Scientist: The target is PRTRC system protein C from Shewanella, possibly a single domain of it: MLSINTLPRKFKIGVALIADPAPDASLDEVQRILIQQYPMLRHTRIYESDGRLNDDASAIEYEFQLIPVKTKG

The starting nanobody, numbered sequentially along its chain, is: QVQLVESGGGSVQAGGSLRLSCAASGTISNIAVFGWFRQAPGKEREGVAALNVGDGRTYYADSVKGRFTVSLDNAKNTVYLQMNSLKPEDTALYYCAALEVSGGGYIPRGGYDYWGQGTQVTVSA

The two are predicted to dock like this:
Amino acid sequence: MLSINTLPRKFKIGVALIADPAPDASLDEVQRILIQQYPMLRHTRIYESDGRLNDDASAIEYEFQLIPVKTKG
Amino acid sequence: QVQLVESGGGSVQAGGSLRLSCAASGTISNIAVFGWFRQAPGKEREGVAALNVGDGRTYYADSVKGRFTVSLDNAKNTVYLQMNSLKPEDTALYYCAALEVSGGGYIPRGGYDYWGQGTQVTVSA
Repeated sequence: MLSINTLPRKFKIGVALIADPAPDASLDEVQRILIQQYPMLRHTRIYESDGRLNDDASAIEYEFQLIPVKTKG
Repeated sequence: QVQLVESGGGSVQAGGSLRLSCAASGTISNIAVFGWFRQAPGKEREGVAALNVGDGRTYYADSVKGRFTVSLDNAKNTVYLQMNSLKPEDTALYYCAALEVSGGGYIPRGGYDYWGQGTQVTVSA
């Protein structure tokens, strides 16, 4: 089995920047893991193309686009 | 050992384009990531773009996304940075860098393993 090094991933949820809970897993699997702690993510979707390089090119950041909480009177 | 040599820098008016080249030589079969960095006078060096050699995926800093494109020509062992819609704030010394495959899986503190000498890009208003 060949080990291939890649830039590590980080995940932004609101103001929080979360370490990758499963570095070898697909984005879909990571999302399924994070939904256990962040249920609002079940209505979001991220793609590999959403990744953005951080300032020192040490990680790829993926931001979940959260739906704003609506205030119901 | 890997050697990286940048070329293609120069002066251009805002809105213009430049294409940088980074010729890689030596024991390049073990390179996992090629990166482009830049450093403007008085600022810290910052990452601009990266290309994962294994799957061809590319990543960009927010400041350049949509304007810059990194690519790799495997036949020439050359990495390119196509820079379009250039702005004065893109003025900097641009570096090519390479990260070797390792068992660790993460970039060591201190960054990439190999660096070129840099090529100057100057964008006039």

Colleague: All structures and effects on binding here are computed estimates, untested by experiment.

Scientist: Would a mutant with A50F and N52T, both in the binder's CDR2, bind better or worse than the starting design?

Colleague: Worse, by prediction. The edits add a bulky ring at 50 and a branched polar side chain at 52. Neither design settles into a reliable position on the target, so contacts cannot explain the difference. We keep the starting design.

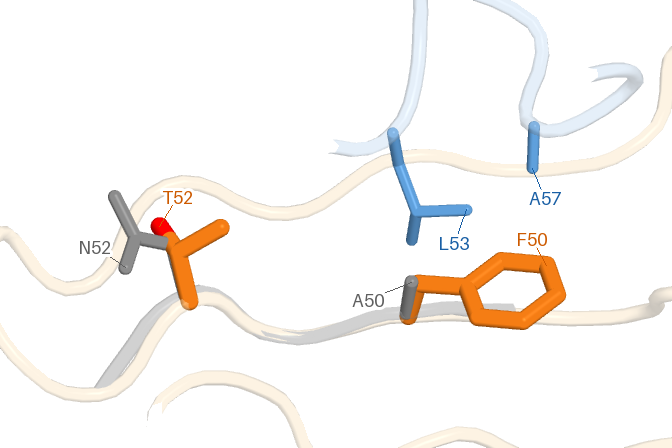
Binder edits A50F and N52T with target Leu53 and Ala57, showing old side chains in gray, new ones in orange and target residues in blue. Throughout, dashed lines are the polar contacts of just the one model drawn; the text counts only contacts that most of the models share.

Scientist: Could N52P, at that same CDR2 position, weaken the interaction?

Colleague: Unlikely; it should strengthen it. With Asn52 there is no well-defined complex, whereas Pro52 rests against the target's Thr6 and Leu7. Proline restricts the backbone and offers a small nonpolar surface, either of which may suit this spot. This becomes the best design so far.

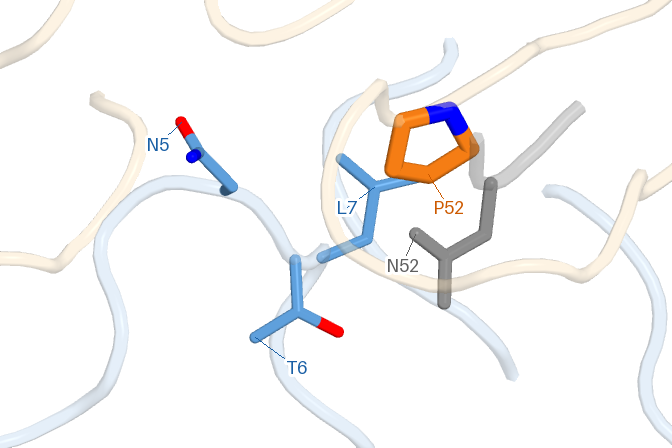
N52P with target Asn5, Thr6 and Leu7.

Scientist: Does Y112L, in CDR3, disrupt the association?

Colleague: Yes, severely, in the prediction. The binder's Tyr112 lies against the target's Ala57 and hydrogen-bonds to its backbone. Leucine has neither the flat ring nor the hydroxyl, which may be why the mutant finds no convincing binding position. Tyr112 stays.

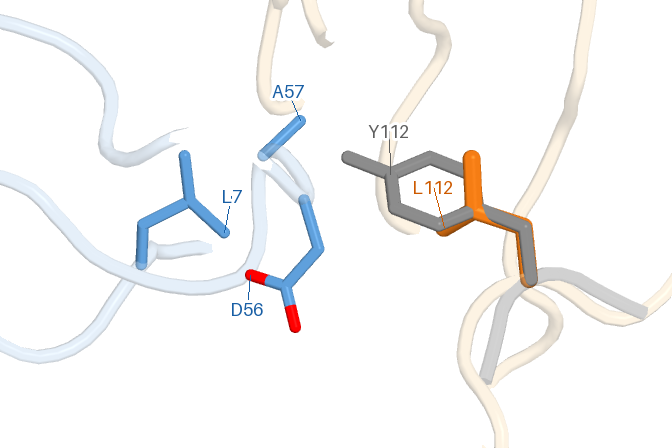
Y112L with target Leu7, Asp56 and Ala57.

Scientist: Is R109Y, also in CDR3, better, worse or the same for binding?

Colleague: Much worse, as modeled. The binder's Arg109 has no lasting contact with the target, yet trading its positive charge for an aromatic ring leaves the complex poorly defined. The contacts don't account for that. We keep arginine.

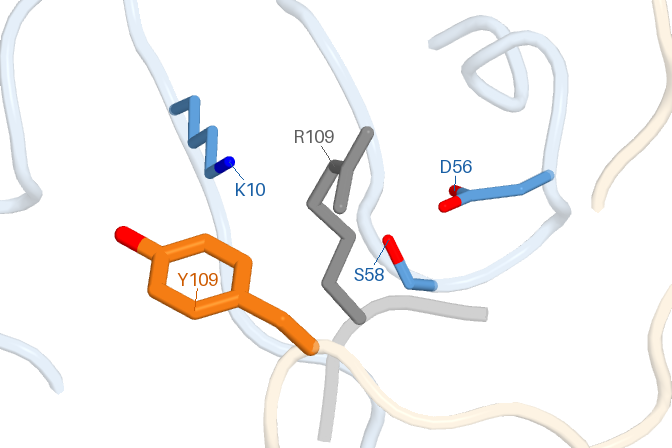
R109Y with target Lys10, Asp56 and Ser58.

Scientist: I only have budget for mutants that improve binding. Does A32P in CDR1 with G110V in CDR3 qualify?

Colleague: It doesn't; predicted binding drops sharply. The binder's Ala32 only grazes the target's Ile4 and Asn5, and its Gly110 makes no consistent contact. The mutant has no reliable placement. Both edits restrict backbone shape, so either might distort its loop, and neither is kept.

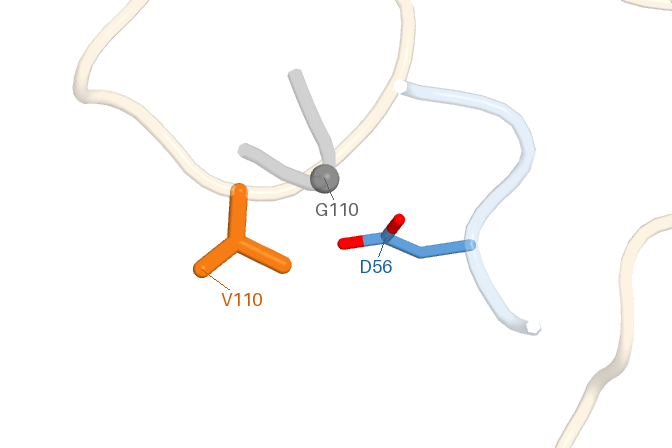
G110V with target Asp56.

Scientist: Would Y59E in CDR2 with I107L in CDR3 bind better or worse than the best design so far?

Colleague: Far worse, by prediction, with no clear binding position. The binder's Tyr59 sits against the target's Leu53 and Ile60, while its Ile107 lightly brushes Thr6, Leu7, Pro8 and Ser58. Putting a charge beside two hydrophobic side chains could be costly, but the edits cannot be judged separately. Both are dropped.

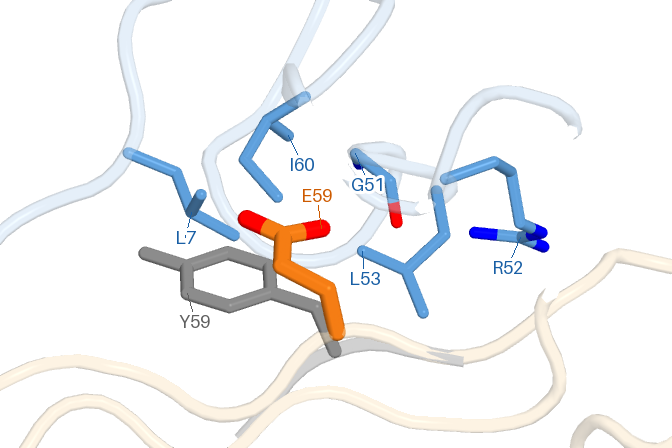
Y59E with target Gly51, Leu53 and Ile60.

Scientist: Could Y59W with I107D, at the same two positions, weaken the interaction?

Colleague: Yes, it likely weakens it greatly, and the modeled complex becomes uncertain. Tryptophan might crowd the target's Leu53 and Ile60, where tyrosine fits. Alternatively, aspartate might be ill suited near the target's Leu7 and Pro8, which isoleucine brushes. We keep neither.

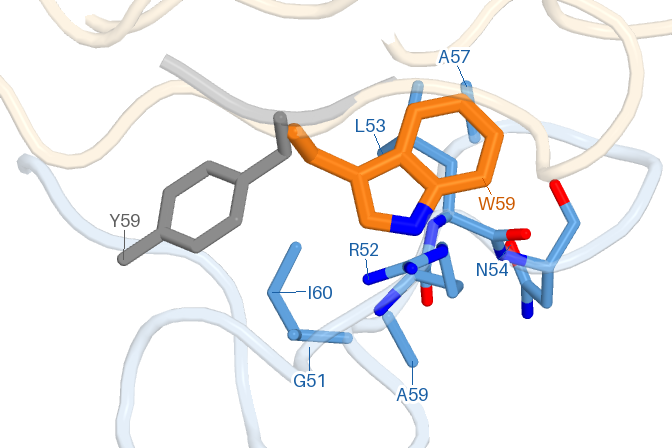
Y59W with target Gly51, Leu53 and Ile60.

Scientist: Does Y59S on its own disrupt the association?

Colleague: Yes, association is predicted to weaken. Small, polar serine probably cannot replace tyrosine's contact with the target's Leu53 and Ile60, and the mutant has no dependable placement. Tyr59 stays.

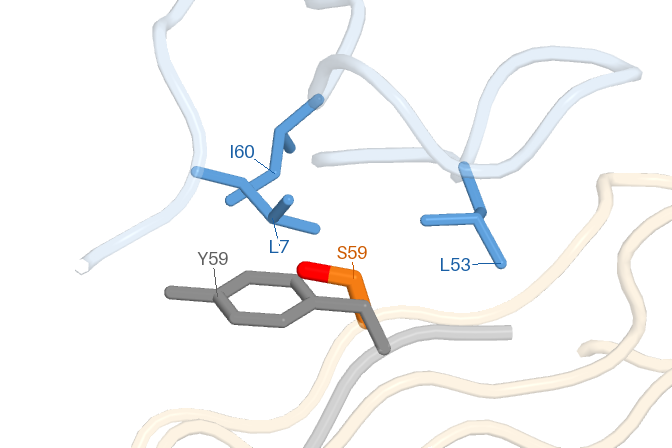
Y59S with target Leu7, Leu53 and Ile60.

Scientist: Is Y59N combined with Y112L better, worse or the same?

Colleague: Much worse in the prediction, without a well-defined complex. The edits remove both the tyrosine on the target's Leu53 and Ile60 and the one bonded to its Ala57 backbone. Y112L is very damaging alone, so we learn little about asparagine at 59. Both tyrosines remain.

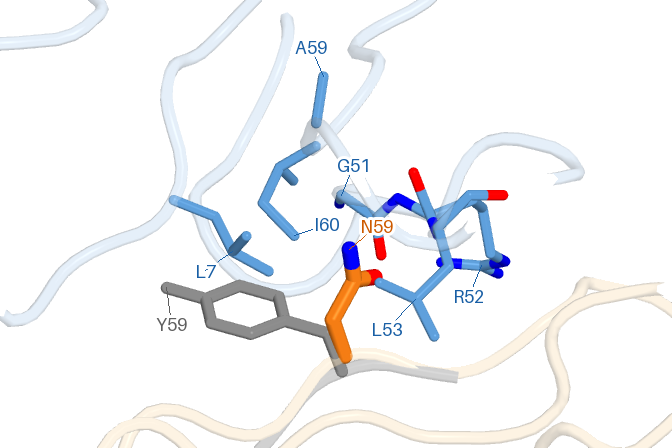
Y59N with target Arg52, Leu53 and Ile60.

Scientist: If I can only pay for improvements, does Y59M qualify?

Colleague: It doesn't; expected binding falls steeply. Methionine is hydrophobic, like the target's Leu53 and Ile60, yet this mutant has no convincing position on the target. I infer that hydrophobicity alone is insufficient, and that shape or rigidity matters too. We keep tyrosine.

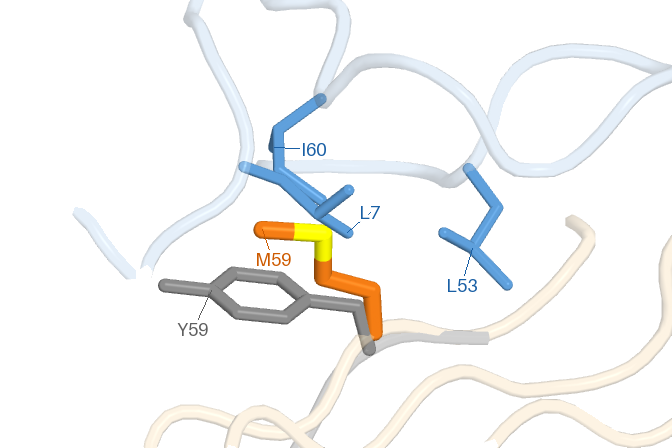
Y59M with target Leu7, Leu53 and Ile60.

Scientist: Would S102L with G105V, both in CDR3, bind better or worse?

Colleague: Far worse, as computed. The binder's Ser102 has no persistent contact, and its Gly105 just skims the target's Ile4. With the larger hydrophobic side chains, the placement becomes unreliable. A change in loop shape is possible, but such faint contacts give no firm explanation. Neither edit is kept.

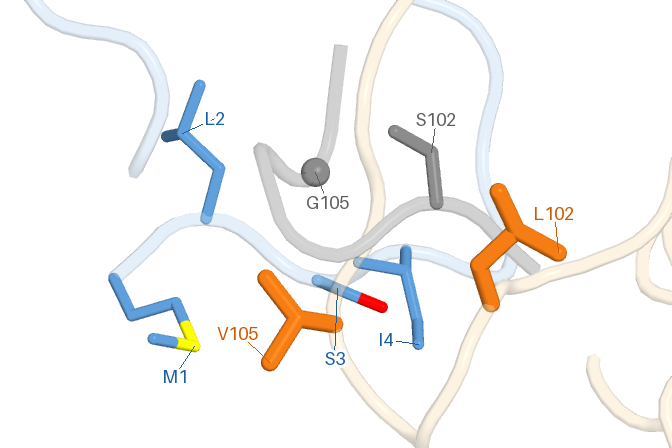
S102L and G105V with target Met1, Leu2, Ser3 and Ile4.

Scientist: Could V53T, in CDR2, weaken the interaction?

Colleague: Unlikely; it should strengthen it. The binder's Val53 hardly reaches the target's Asn5, whereas Thr53 hydrogen-bonds to it. Threonine keeps valine's branched shape but swaps a methyl for a hydroxyl, which plausibly suits this polar neighbor. V53T joins N52P in the best design so far.

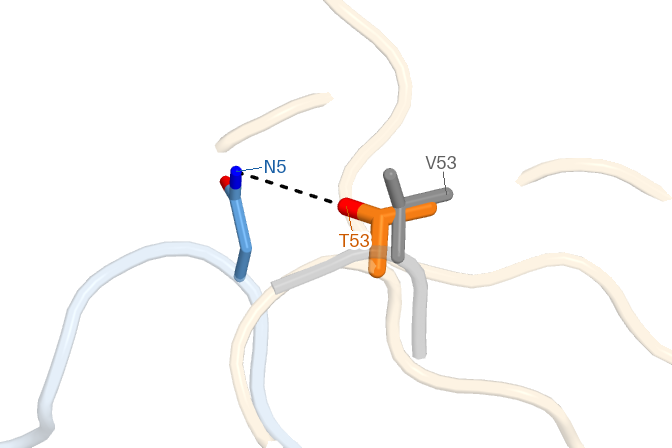
V53T with target Asn5.

Scientist: Does L99I with G111K, both in CDR3, disrupt the association?

Colleague: No, the prediction is that association improves. Neither original residue holds a contact with the target. Ile99 now grazes the target's Leu7, Lys111 makes no lasting contact, and the binder's Pro52 loses its contact with Leu7. These changes don't explain the gain or show which edit supplies it. Both are carried forward.

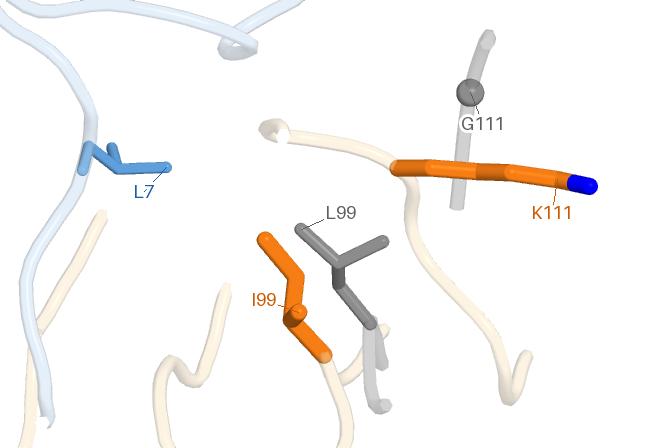
L99I and G111K with target Leu7.

Scientist: In this updated design, is the CDR2 edit Y59S better, worse or the same?

Colleague: Much worse, by prediction. Tyr59 now covers the target's Gly51, Leu53 and Ile60, but serine reaches only Leu53, and the binder shifts. Its Asp55 loses a hydrogen bond to the target's Thr6, and its Ile107 comes away from Pro8. This suggests that position 59 helps seat the whole binder. Tyrosine stays.

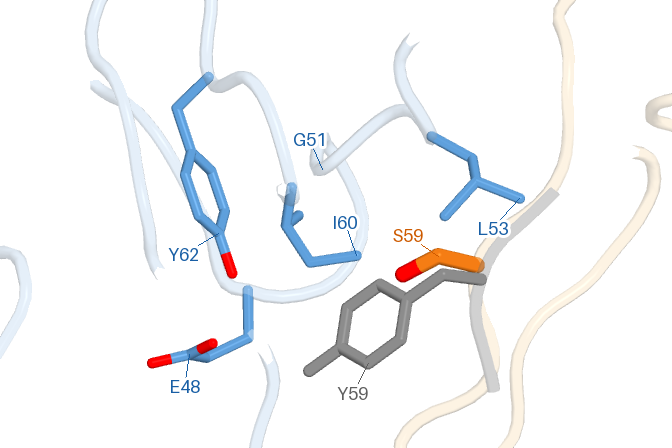
Y59S with target Gly51, Leu53 and Ile60.

Scientist: On my improvements-only budget, does V33N in CDR1 with G110T in CDR3 qualify?

Colleague: It doesn't; modeled binding goes far down, and the complex is no longer well defined. The binder's Val33 rests on the target's Leu7, a nonpolar pairing that asparagine would probably spoil. Its Gly110 skims Leu7, Pro8 and Ser58, where threonine might not fit. Either could be responsible, and both are dropped.

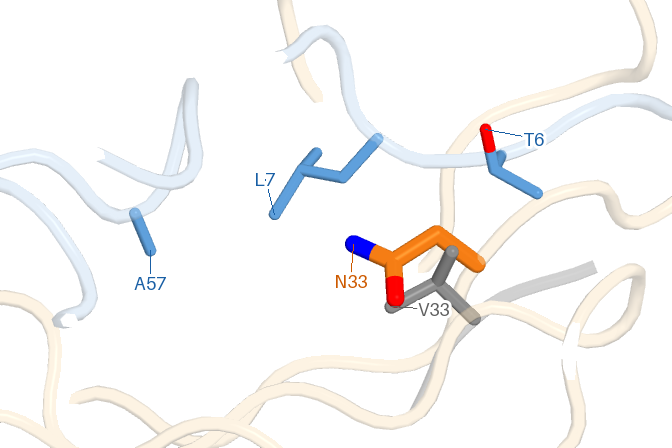
V33N with target Thr6, Leu7 and Ala57.

Scientist: Would Y59P, in CDR2, bind better or worse than the best design so far?

Colleague: Neither; it is predicted to be about the same. Proline gives up the target's Gly51 but keeps Leu53 and Ile60, so an aromatic ring is apparently not essential. Elsewhere, the binder's Arg57 gains a salt bridge to the target's Glu48, and its Tyr106 meets Asn5 and hydrogen-bonds to the Thr6 backbone. Its Ile107 loses contact with Pro8. These changes may balance out, and we keep Tyr59.

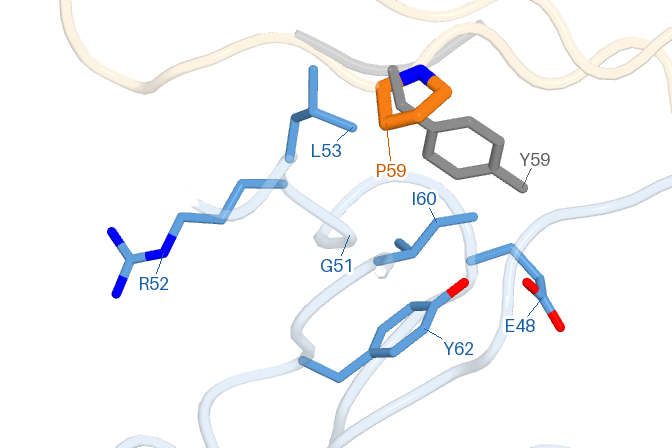
Y59P with target Glu48, Gly51, Leu53 and Ile60.

Scientist: Could Y106K with P108R, both in CDR3, weaken the interaction?

Colleague: Unlikely; binding is expected to strengthen. The binder's Pro108 only brushes the target's Ile4, Thr6 and Pro8. Arg108 lies along Leu2, Ile4, Thr6, Leu7 and Pro8, and hydrogen-bonds to the backbones of Ser3 and Pro23. Arginine's long stem and hydrogen-donating tip seem well suited to that mixed surface.

At 106, tyrosine grazes the target's Ser3 and Ile4, and lysine only Ile4. The binder's Ile107 also loses its contact with Pro8. The contacts point toward Arg108, though this pair does not isolate its effect. Both edits enter the best design so far.

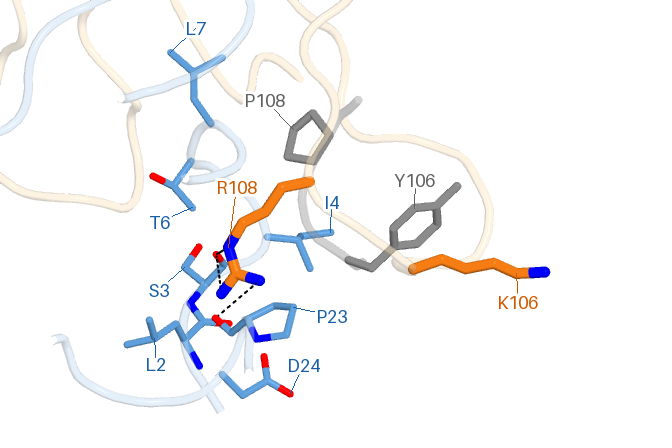
Y106K and P108R with target Leu2, Ser3, Ile4, Thr6, Leu7 and Pro23.

Scientist: Does R108Y, at that CDR3 position, disrupt the association?

Colleague: Yes, predicted association weakens. Tyr108 holds no contact with the target, losing arginine's packing along the N-terminal stretch and its bonds to the Ser3 and Pro23 backbones. The binder's Asp55 gains packing against the target's Thr6, apparently too little to compensate. This single edit supports a role for arginine's reach and bonding, beyond mere bulk. Arg108 stays.

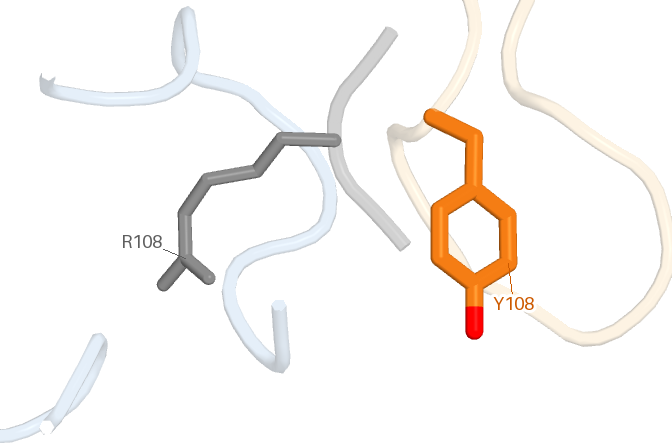
The binder edit R108Y in close-up.

Scientist: Which design comes out best overall?

Colleague: The one carrying N52P, V53T, L99I, Y106K, P108R and G111K. It is predicted to bind far better than the starting design, with a confidently modeled interface.

Its sequence is: QVQLVESGGGSVQAGGSLRLSCAASGTISNIAVFGWFRQAPGKEREGVAALPTGDGRTYYADSVKGRFTVSLDNAKNTVYLQMNSLKPEDTALYYCAAIEVSGGGKIRRGKYDYWGQGTQVTVSA

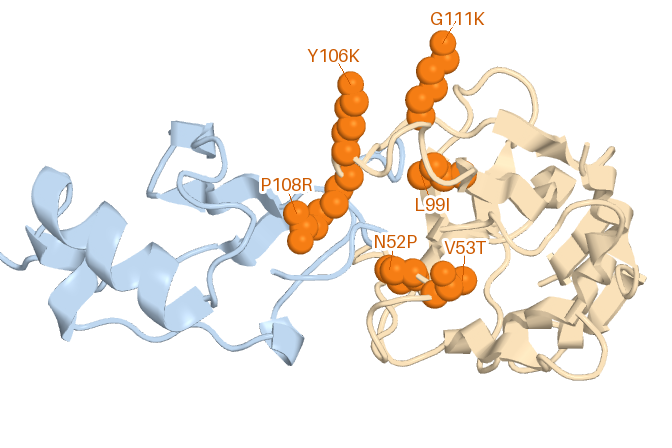
The whole final complex, with the target pale blue, the binder pale orange and side chains that differ from the start as orange spheres.

Scientist: So what does this target want from a binder?

Colleague: The predictions favor gripping two regions. On the target's N-terminal stretch, they favor small nonpolar binder residues: Ala32 against Asn5, Val33 against Thr6 and Leu7, and Pro52 against Thr6. Hydrogen bonds complement these, from the binder's Thr53 and Gly54 backbone to Asn5, and from its Asp55 to Thr6. Position 108 favors arginine, which can lie along that stretch and bond to the target's backbone.

The second region runs from the target's Glu48 to Ile60. Here the predictions favor a binder residue at 59 that covers both Leu53 and Ile60, as tyrosine and proline do, and Tyr112 bonded to the Ala57 backbone. The binder's framework also takes part, although no edit probes it: Phe37 rests on the target's Asp56 and Ala57, Gly47 and Tyr60 form backbone hydrogen bonds with Asp55 and Leu53 respectively, and Asp62 forms a salt bridge with Arg52.

The predictions argue against serine or methionine at binder position 59, leucine at 112, and tyrosine at 108 or 109. Replacing Gly105 or Gly110 with branched residues also looks risky, although those edits appear only in pairs.